The target is a NifU-like protein from Bacillota, or possibly one domain of it. The antibody Fv studied here sits on a mostly helical surface, with a loop and a few strands alongside. All structures and binding outcomes are computational estimates, and none has been measured.

Target sequence: MENIDIIQQIKDTLDKIRPFIVRDGGDIEFSRFDEKSGIVYIKFLGACVGCGMIDDTLSLGISTILQEEVPGVTKVEIDPDSIPPAINDFNFEDLN

Starting design: VH: QVQLQQSGPELVRPGASVKISCKASGYTSPFRYTNWVKQRPGQGLEWIGWILESFDIIKYNEKFKGKATLTVDKSSSTAFMQLSSLTSEDSAVYFCATNGDRLMDYWGQGTTVTVSS VL: DIVMTQAAFSNPVTLGTSASISCRSSKSIVGSFSITRLYWYLQRPGQSPQLLIYRVSNRASGVPDRFSGSGSGTDFALRISRVEAEDVGVYYCGQTSPNPSTFGTGTKLELK

The predicted pose of the binder on its target:
């Protein structure tokens, strides 16, 4: 019951942020919320996938707004399952 | 390029208030932060707070709650800081700083406030 | 609040030699998105602070490659190779997440 309220608050807050991201050809989506840690996991979509990781202002803005608007949110992370499979983390030597 | 122009020096009496302006020119990020920083003579930098203009979110250093009030006029791209109930402890240079792609990329020239009896 | 600790001055340096400035945070400053928002600023005499390094090790636009940042966890350093006269000033480290943002007390770089 209370968890459903927090998740809805997170989604509502992301909807407020989305116009600033969609303008640049990207998008963000809620993935999951870990109640015990207070960590929100999100997905970056489209052109914003790399921008959110590098741009201090965008990434700080998202985390600040979520933490300010939703009591119980302590941290925001990228859902590791949403990271595009570009170049493997392995050394090229490991691919032999 | 973003440039920040702050209002001129202020000489004020104890107990008065002062309002410092910080006008931005040039393109800025959609997530625009305006930070305010205090520097007393011969001393280091002290963060006062910031305002995130697009969402009307304001964060204060607890030390400055009740002393500083941050506002913004979006139509003129001008941020303001009001300092109230001035004492000699408030005599300092006050900087505004705003983001580009980084949080405090651009700094104003500073506004000197001198509180004298 | 996160306390950022710097020595008040580095040893005076000869032009063209290297300098290193340390900064220590009282707690880990690794924040959302696993980003360490540790910055370095230079304040030259009579001037506003200028951003040099963001996120520990990335040079801001227009900053010469003789400036480099390093560190992790709570221990950070700014290195200046081939020190030039315009490098004289006070160097501040700062962190911007968590709130409140905090600065180190500053380290003065002087020429011999």
């Amino acid at each position: 019951m209370e968890n459903i309220d927090i998740i809805q608050q997170i989604k509502d807050t992301l909807d407020k942020i989305r116009p600033f991201i969609v303008r640049d050809g990207g998008d963000i989506e809620f993935s999951r919320f870990d109640e015990k840690s207070g960590i929100v996991y999100i997905k970056f979509l489209g052109a914003c996938v790399g921008c959110g990781m590098i741009d201090d202002t965008l990434s700080l803005g998202i985390s600040t707004i979520l933490q300010e608007e939703v009591p119980g949110v302590t941290k925001v992370e990228i859902d590791p399952d949403s990271i595009p499979p570009a170049i493997n983390d392995f050394n090229f030597e490991d691919l032999n | 390029q973003v440039q920040l122009q702050q209002s001129g020096p202020e000489l004020v009496r104890p107990g008065a208030s002062v309002k410092i302006s910080c006008k931005a020119s040039g393109y800025t990020s959609p997530f625009r932060y305006t930070n305010w920083v205090k520097q007393r003579p011969g001393q280091g930098l002290e963060w006062i707070g910031w305002i995130l203009e697009s969402f009307d979110i304001i964060k204060y250093n607890e030390k400055f709650k009740g002393k500083a009030t941050l506002t913004v006029d979006k139509s003129s791209s001008t941020a303001f800081m009001q300092l109230s109930s001035l004492t000699s402890e408030d005599s300092a240079v006050y900087f505004c700083a705003t983001n580009g792609d980084r949080l405090m990329d651009y700094w104003g020239q500073g506004t000197t406030v001198t509180v004298s009896s | 609040d996160i306390v950022m600790t710097q020595a008040a001055f580095s040893n005076p340096v000869t032009l063209g030699t290297s300098a290193s400035i340390s900064c220590r945070s009282s707690k880990s400053i690794v924040g959302s998105f696993s980003i360490t928002r540790l910055y370095w600023y230079l304040q030259r005499p009579g001037q506003s602070p200028q951003l040099l390094i963001y996120r520990v090790s990335n040079r801001a636009s227009g900053v010469p490659d003789r400036f480099s940042g390093s560190g992790s966890g709570t221990d950070f350093a700014l290195r200046i190779s081939r020190v030039e006269a315009e490098d004289v000033g006070v160097y501040y480290c700062g962190q911007t997440s968590p709130n409140p943002s905090t600065f180190g007390t500053g380290t003065k770089l002087e020429l011999k």

Antibody residues are marked HC (heavy chain) or LC (light chain), and unmarked residues belong to the target. Numbering runs sequentially along each chain.

## Two heavy-chain loops

What does HC P30A/R102H do? The proline rests on target F20, and the arginine lies against D56.

No real change in binding is expected, so the starting design remains the current lead. Alanine still reaches F20, while histidine keeps the D56 contact and adds a backbone hydrogen bond to T57.

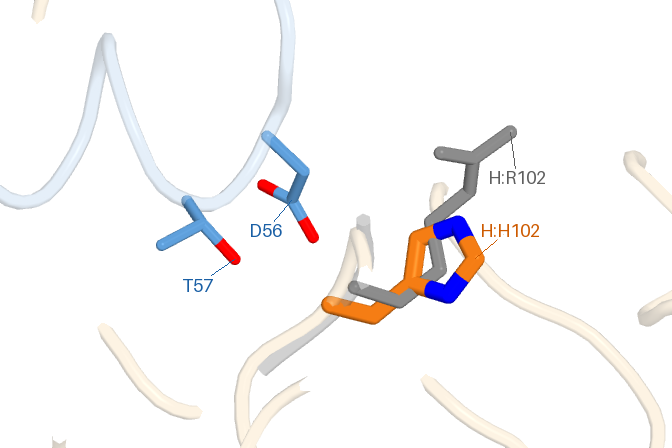
HC R102H beside target D56 and T57, with the old side chain gray, the new one orange and target residues blue. These views use one predicted model apiece and draw its polar contacts as dashes; a bond that most other predictions lack is treated as absent in the text.

## Arginine beside I65

How does HC L52R with LC G31A fare? The leucine packs against target I65, and the glycine grazes K75 and E77.

This pair is expected to hurt badly, and the model cannot place the antibody reliably. A charge against hydrophobic I65 is a plausible cause, though losing glycine's flexibility could also matter.

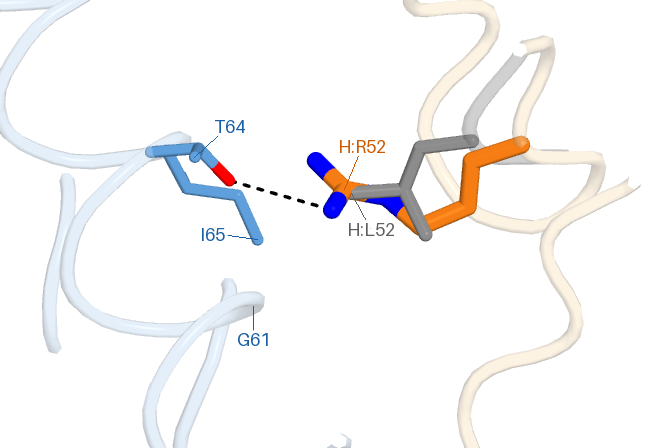
HC L52R near target G61, T64 and I65.

## Position 33 in both chains

What about HC Y33R with LC F33G? The tyrosine covers target T57 and L60 and hydrogen-bonds to the G61 backbone. The phenylalanine nestles among I42, F44, S59, I62 and V76 through I78, its backbone bonding to V76 and E77.

Predicted binding falls sharply, with no dependable binding mode left. Glycine would empty a largely hydrophobic pocket, though the arginine may share the blame.

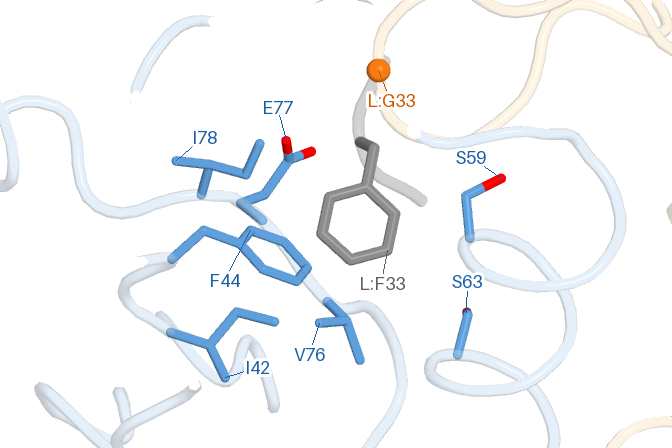
LC F33G amid target I42, F44, S59 and V76 through I78.

## Two positive charges

How does the interface take HC Y33K/G100R? The tyrosine spans target T57, L60 and G61, and the glycine's backbone bonds to T57.

The design is expected to bind about as well as the current lead, which stays. Lysine retains the L60 contact, probably through its hydrocarbon stem, while arginine only brushes T57. The tyrosine therefore looks replaceable.

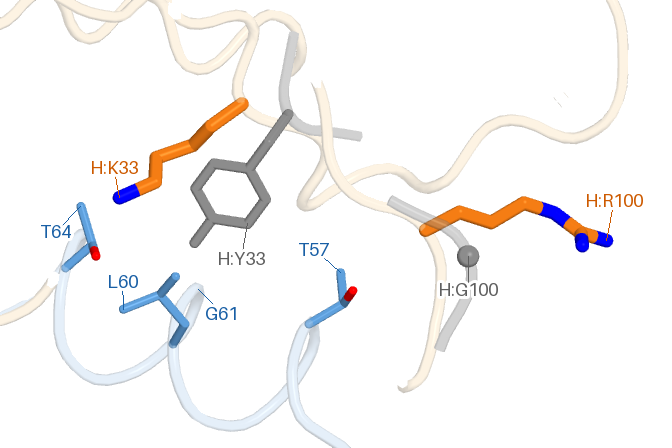
HC Y33K/G100R near target T57, L60, G61 and T64.

## Three rings and a serine

What happens with HC Y33G/S54K/F55Y and LC F33H? HC Y33 lies over target T57 and L60, HC S54 touches F20, and HC F55 packs on K16, I17, F20 and I65. LC F33 fills its pocket.

Together they are expected to hurt greatly, and the docking becomes uncertain. Removing one ring and making two more polar probably costs hydrophobic packing, but no single swap can be blamed.

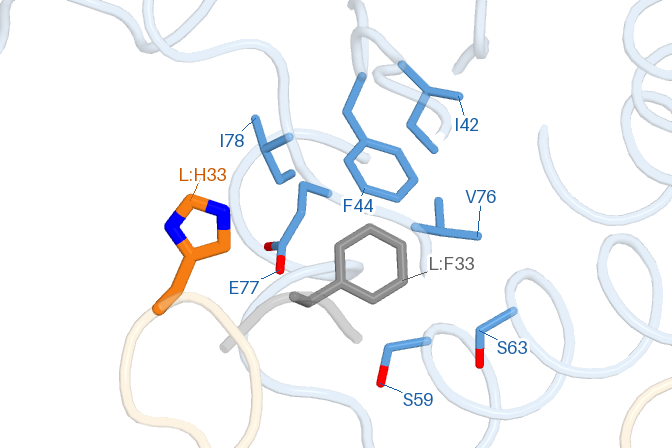
LC F33H, laid onto the earlier design's pose, among target I42, F44, S59 and V76 through I78.

## Smaller side chains and an aspartate

Does HC I57V/L103A with LC S32D/Y54S matter? HC I57 touches target I65 and E68, HC L103 touches L60, and LC S32 bonds to the V76 backbone. LC Y54 has no steady partner.

The predicted effect is negligible, and the swaps are dropped. Packing on I65 and L60 thins, but aspartate adds hydrogen bonds to S63 and Q67, perhaps compensating.

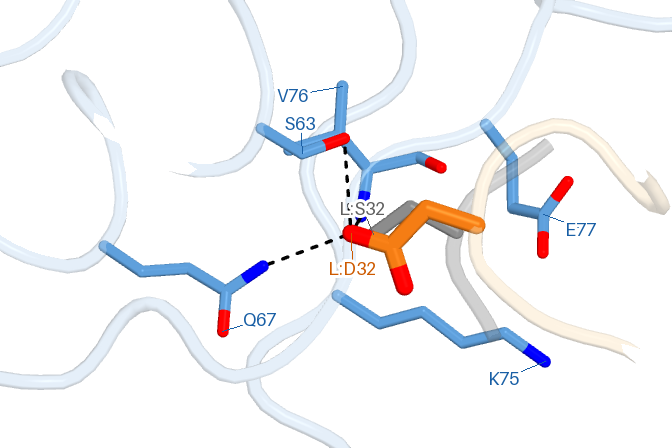
LC S32D near target S63, Q67, K75 and V76.

## Moving a phenylalanine

What comes of HC F55H/L103F? The phenylalanine sits on target K16, I17, F20 and I65, and the leucine on L60.

Binding is expected to hold level, leaving the current lead in place. Histidine gives up I17 but bonds to the K16 backbone, and the new phenylalanine still covers L60. A polar ring seems acceptable at HC 55.

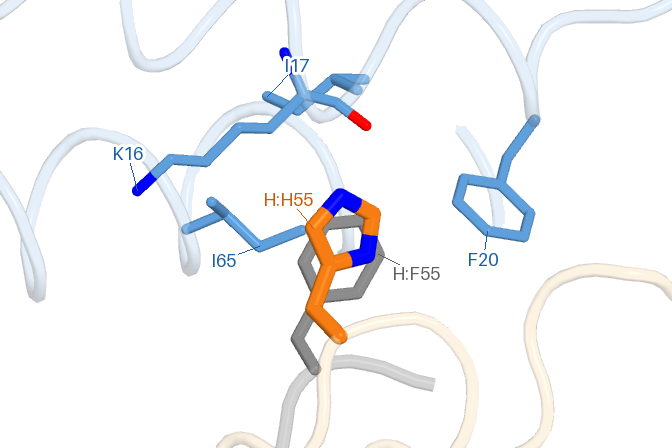
HC F55H against target K16, I17, F20 and I65.

## Around D56

How does HC D101E with LC R55Q perform? The aspartate skims target D55, D56 and T57. The arginine forms a salt bridge with D56 and bonds to the I54 backbone.

This design is expected to help and becomes the current lead. Glutamine hydrogen-bonds to D56, LC R37 gains a bond to its backbone, and LC Y39 packs against it. A shorter, neutral side chain may let these neighbors settle, although the glutamate could contribute too.

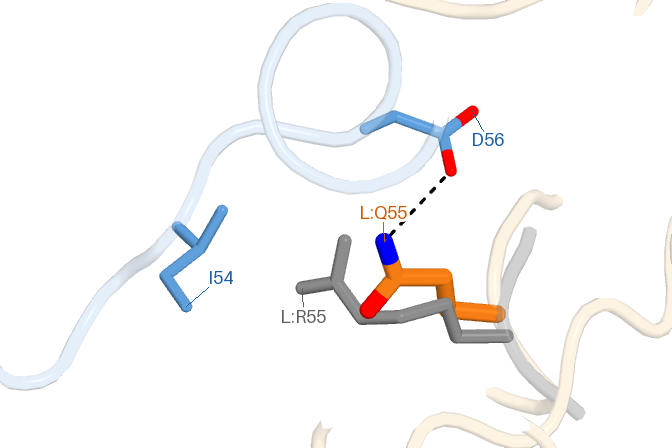
LC R55Q beside target I54 and D56.

## An amide and a hydroxyl

What follows from HC P30N with LC F33Y? The proline now touches target F20 and R23, while the phenylalanine occupies the pocket around I42, I62 and V76.

The swaps are expected to hurt considerably. Asparagine keeps F20, and tyrosine bonds to the S59 backbone but loses I42, I54 and I62. Its hydroxyl may keep the ring from seating in this greasy pocket.

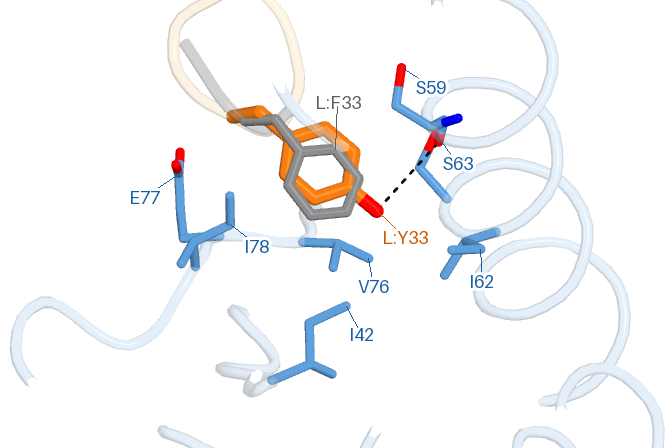
LC F33Y among target I42, S59, I62 and V76 through I78.

## Rearranging charges

Where does HC P30A/Y33K with LC R37S/Q55R land? HC P30 touches target F20 and R23, and HC Y33 spans T57, L60 and G61. LC R37 engages D56, S59 and L60, and LC Q55 bonds to D56.

It is predicted to roughly match the current lead and is set aside. Lysine bonds to T64, and serine abandons D56, but LC R55 supplies a replacement salt bridge. One arginine there may be enough.

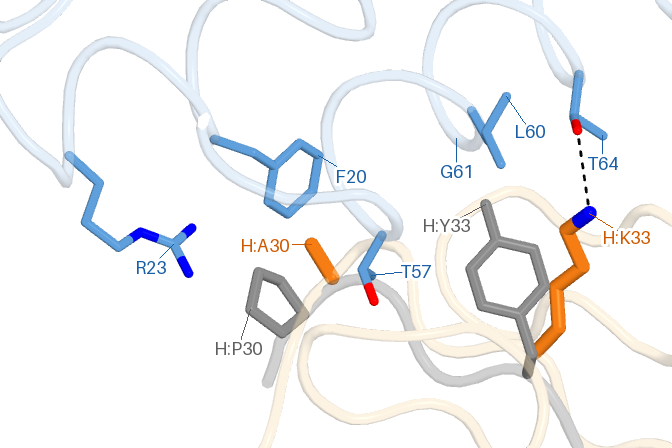
HC Y33K and HC P30A near target F20, R23, T57, L60, G61 and T64.

## Trading polar groups

What is the effect of HC Y33F with LC S97N? The tyrosine packs on target T57 and L60 and bonds to the G61 backbone, while the serine just reaches L60.

The pair is expected to help, making this the current lead. Phenylalanine lies across L60, G61 and T64, and asparagine finds no lasting contact. A better fit of ring to helix is the likelier explanation, though neither swap is tested alone.

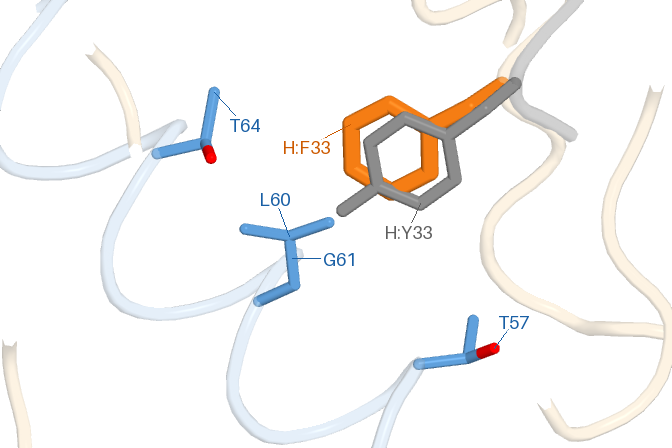
HC Y33F over target T57, L60, G61 and T64.

## Leucine and proline in CDR-H1

How about HC F31L/F33P/E101Q with LC S32T? HC F31 packs on target F20, L58, G61 and I65, and HC F33 on L60, G61 and T64. HC E101 and LC S32 form backbone-mediated bonds with T57 and V76, respectively.

Expected binding drops steeply. Leucine makes only glancing contacts and proline no steady ones. Glutamine bonds to the D56 backbone and threonine adds S63, but these apparently cannot replace two aromatic rings.

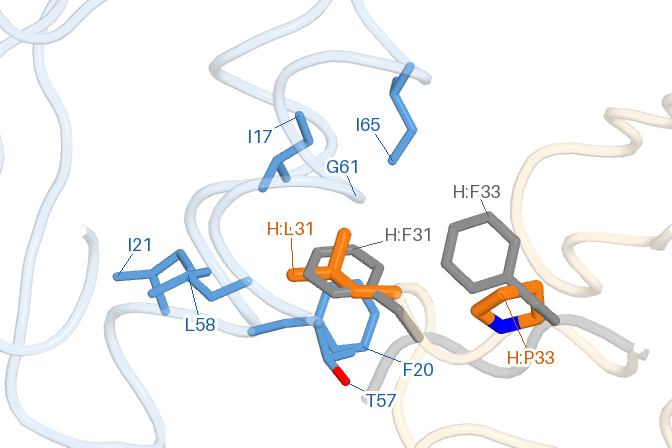
HC F31L/F33P near target I17, F20, I21, L58, G61 and I65.

## Leucine in the pocket

What do HC I57R and LC G31P/F33L/P98F bring? HC I57 contacts target I65 and E68, and LC F33 holds the pocket. LC G31 grazes K75 and E77, and LC P98 grazes Q67.

They are expected to hurt a great deal, despite arginine's new salt bridges to E68 and E69. Leucine loses F44, I78 and the backbone bonds to V76 and E77, while LC P31 and LC F98 make no stable contact. The leucine or the rigid proline may unsettle CDR-L1.

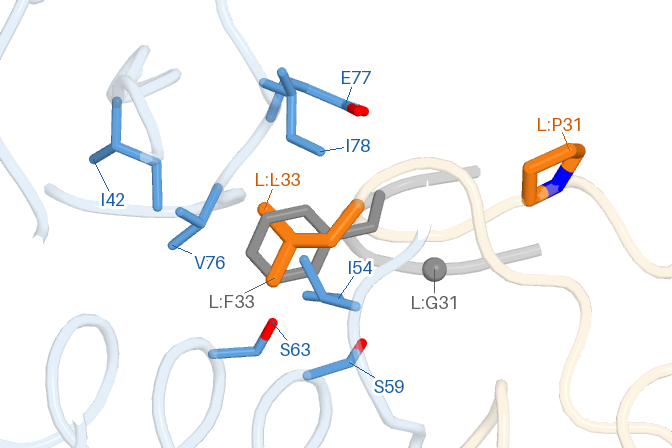
LC G31P/F33L near target I42, I54, S59 and V76 through I78.

## Alanine and histidine again

Does HC P30A/R102H behave differently on the current lead? The proline still packs on target F20, but the arginine now only skims D56 and T57.

Again the expected effect is neutral, and the pair is not kept. Histidine hydrogen-bonds to D56, perhaps offset by HC L103 losing its bond there and alanine loosening on F20.

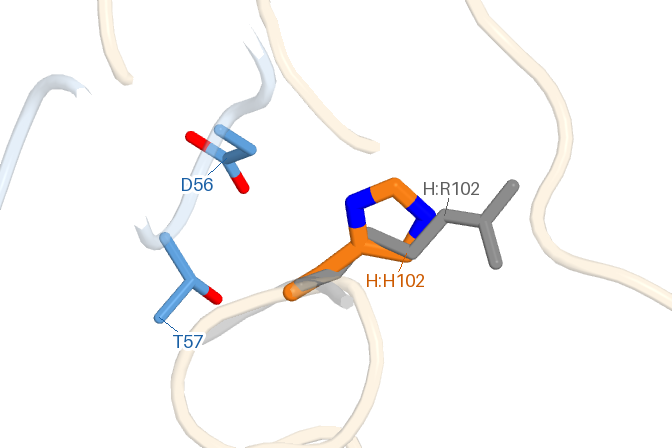
HC R102H next to target D56 and T57.

## Adding serine and glutamine

What if the swaps are HC P30A/R32S/R102H and LC S34Q? HC P30 rests on target F20, HC R32 has no consistent contact, and HC R102 brushes D56 and T57. The LC S34 backbone bonds to E77.

This combination is expected to help and takes over as the current lead. Histidine bonds to D56 and T57, and glutamine both packs on and hydrogen-bonds to E77. Since HC P30A/R102H alone was neutral, the gain probably needs glutamine's longer reach, HC R32S, or both.

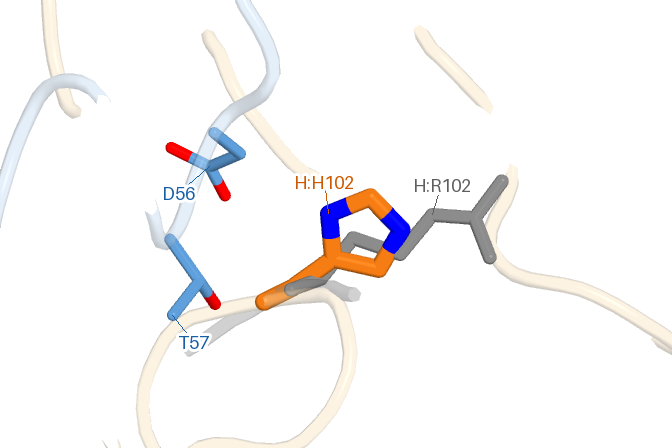
HC R102H alongside target D56 and T57.

## Two light-chain reversions

What does LC Q34S/Q55R change? These glutamines pack on and hydrogen-bond to target E77 and D56, respectively.

Reverting them is expected to hurt, so the current lead stands. Serine hardly reaches E77, and although arginine restores a salt bridge, HC H102 loses its packing on D56. Both effects may count.

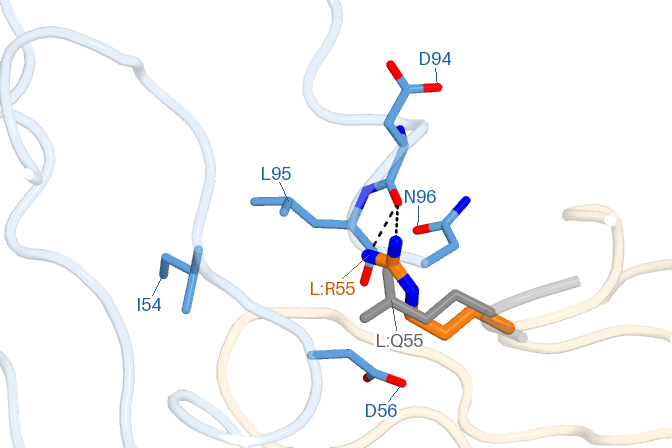
LC Q55R near target I54, D56 and D94 through N96.

## What this target wants

The best design carries HC P30A/R32S/Y33F/D101E/R102H and LC S34Q/R55Q/S97N. It is predicted to bind far better than the start, with a confidently modelled interface.

Final design: VH: QVQLQQSGPELVRPGASVKISCKASGYTSAFSFTNWVKQRPGQGLEWIGWILESFDIIKYNEKFKGKATLTVDKSSSTAFMQLSSLTSEDSAVYFCATNGEHLMDYWGQGTTVTVSS VL: DIVMTQAAFSNPVTLGTSASISCRSSKSIVGSFQITRLYWYLQRPGQSPQLLIYQVSNRASGVPDRFSGSGSGTDFALRISRVEAEDVGVYYCGQTNPNPSTFGTGTKLELK

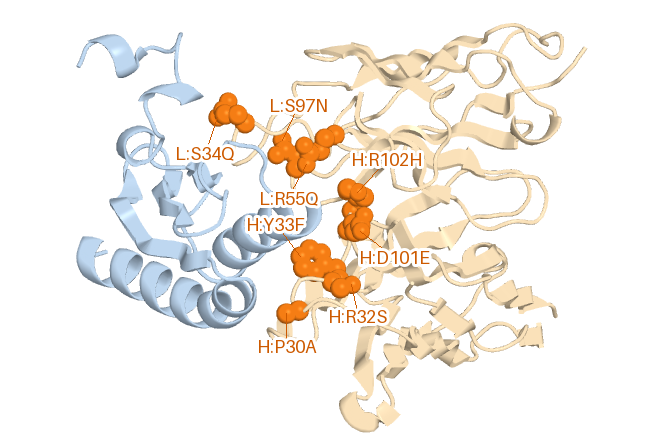
The final complex, with the target pale blue, the binder pale orange and side chains that differ from the start as orange spheres.

The predictions favor phenylalanine at LC 33, in the pocket by target I42, V76 and I78. Every design replacing it fares far worse, though always alongside other swaps. On the helices, they favor HC F31, HC L52 and a ring at HC 55 over the hydrophobic patch around F20 and I65, with HC F33 against G61 and T64.

The acidic residues suit mostly neutral hydrogen-bond partners: LC Y39, LC Q55 and HC H102 around D56, and LC Q34 at E77. LC R37 and HC K59 provide salt bridges to D56 and E68.

The predictions argue against shrinking the LC 33 ring or making it polar, stripping both rings from HC 31 and HC 33, and probably placing a charge at HC 52. Extra salt bridges alone offer no assurance of better predicted binding.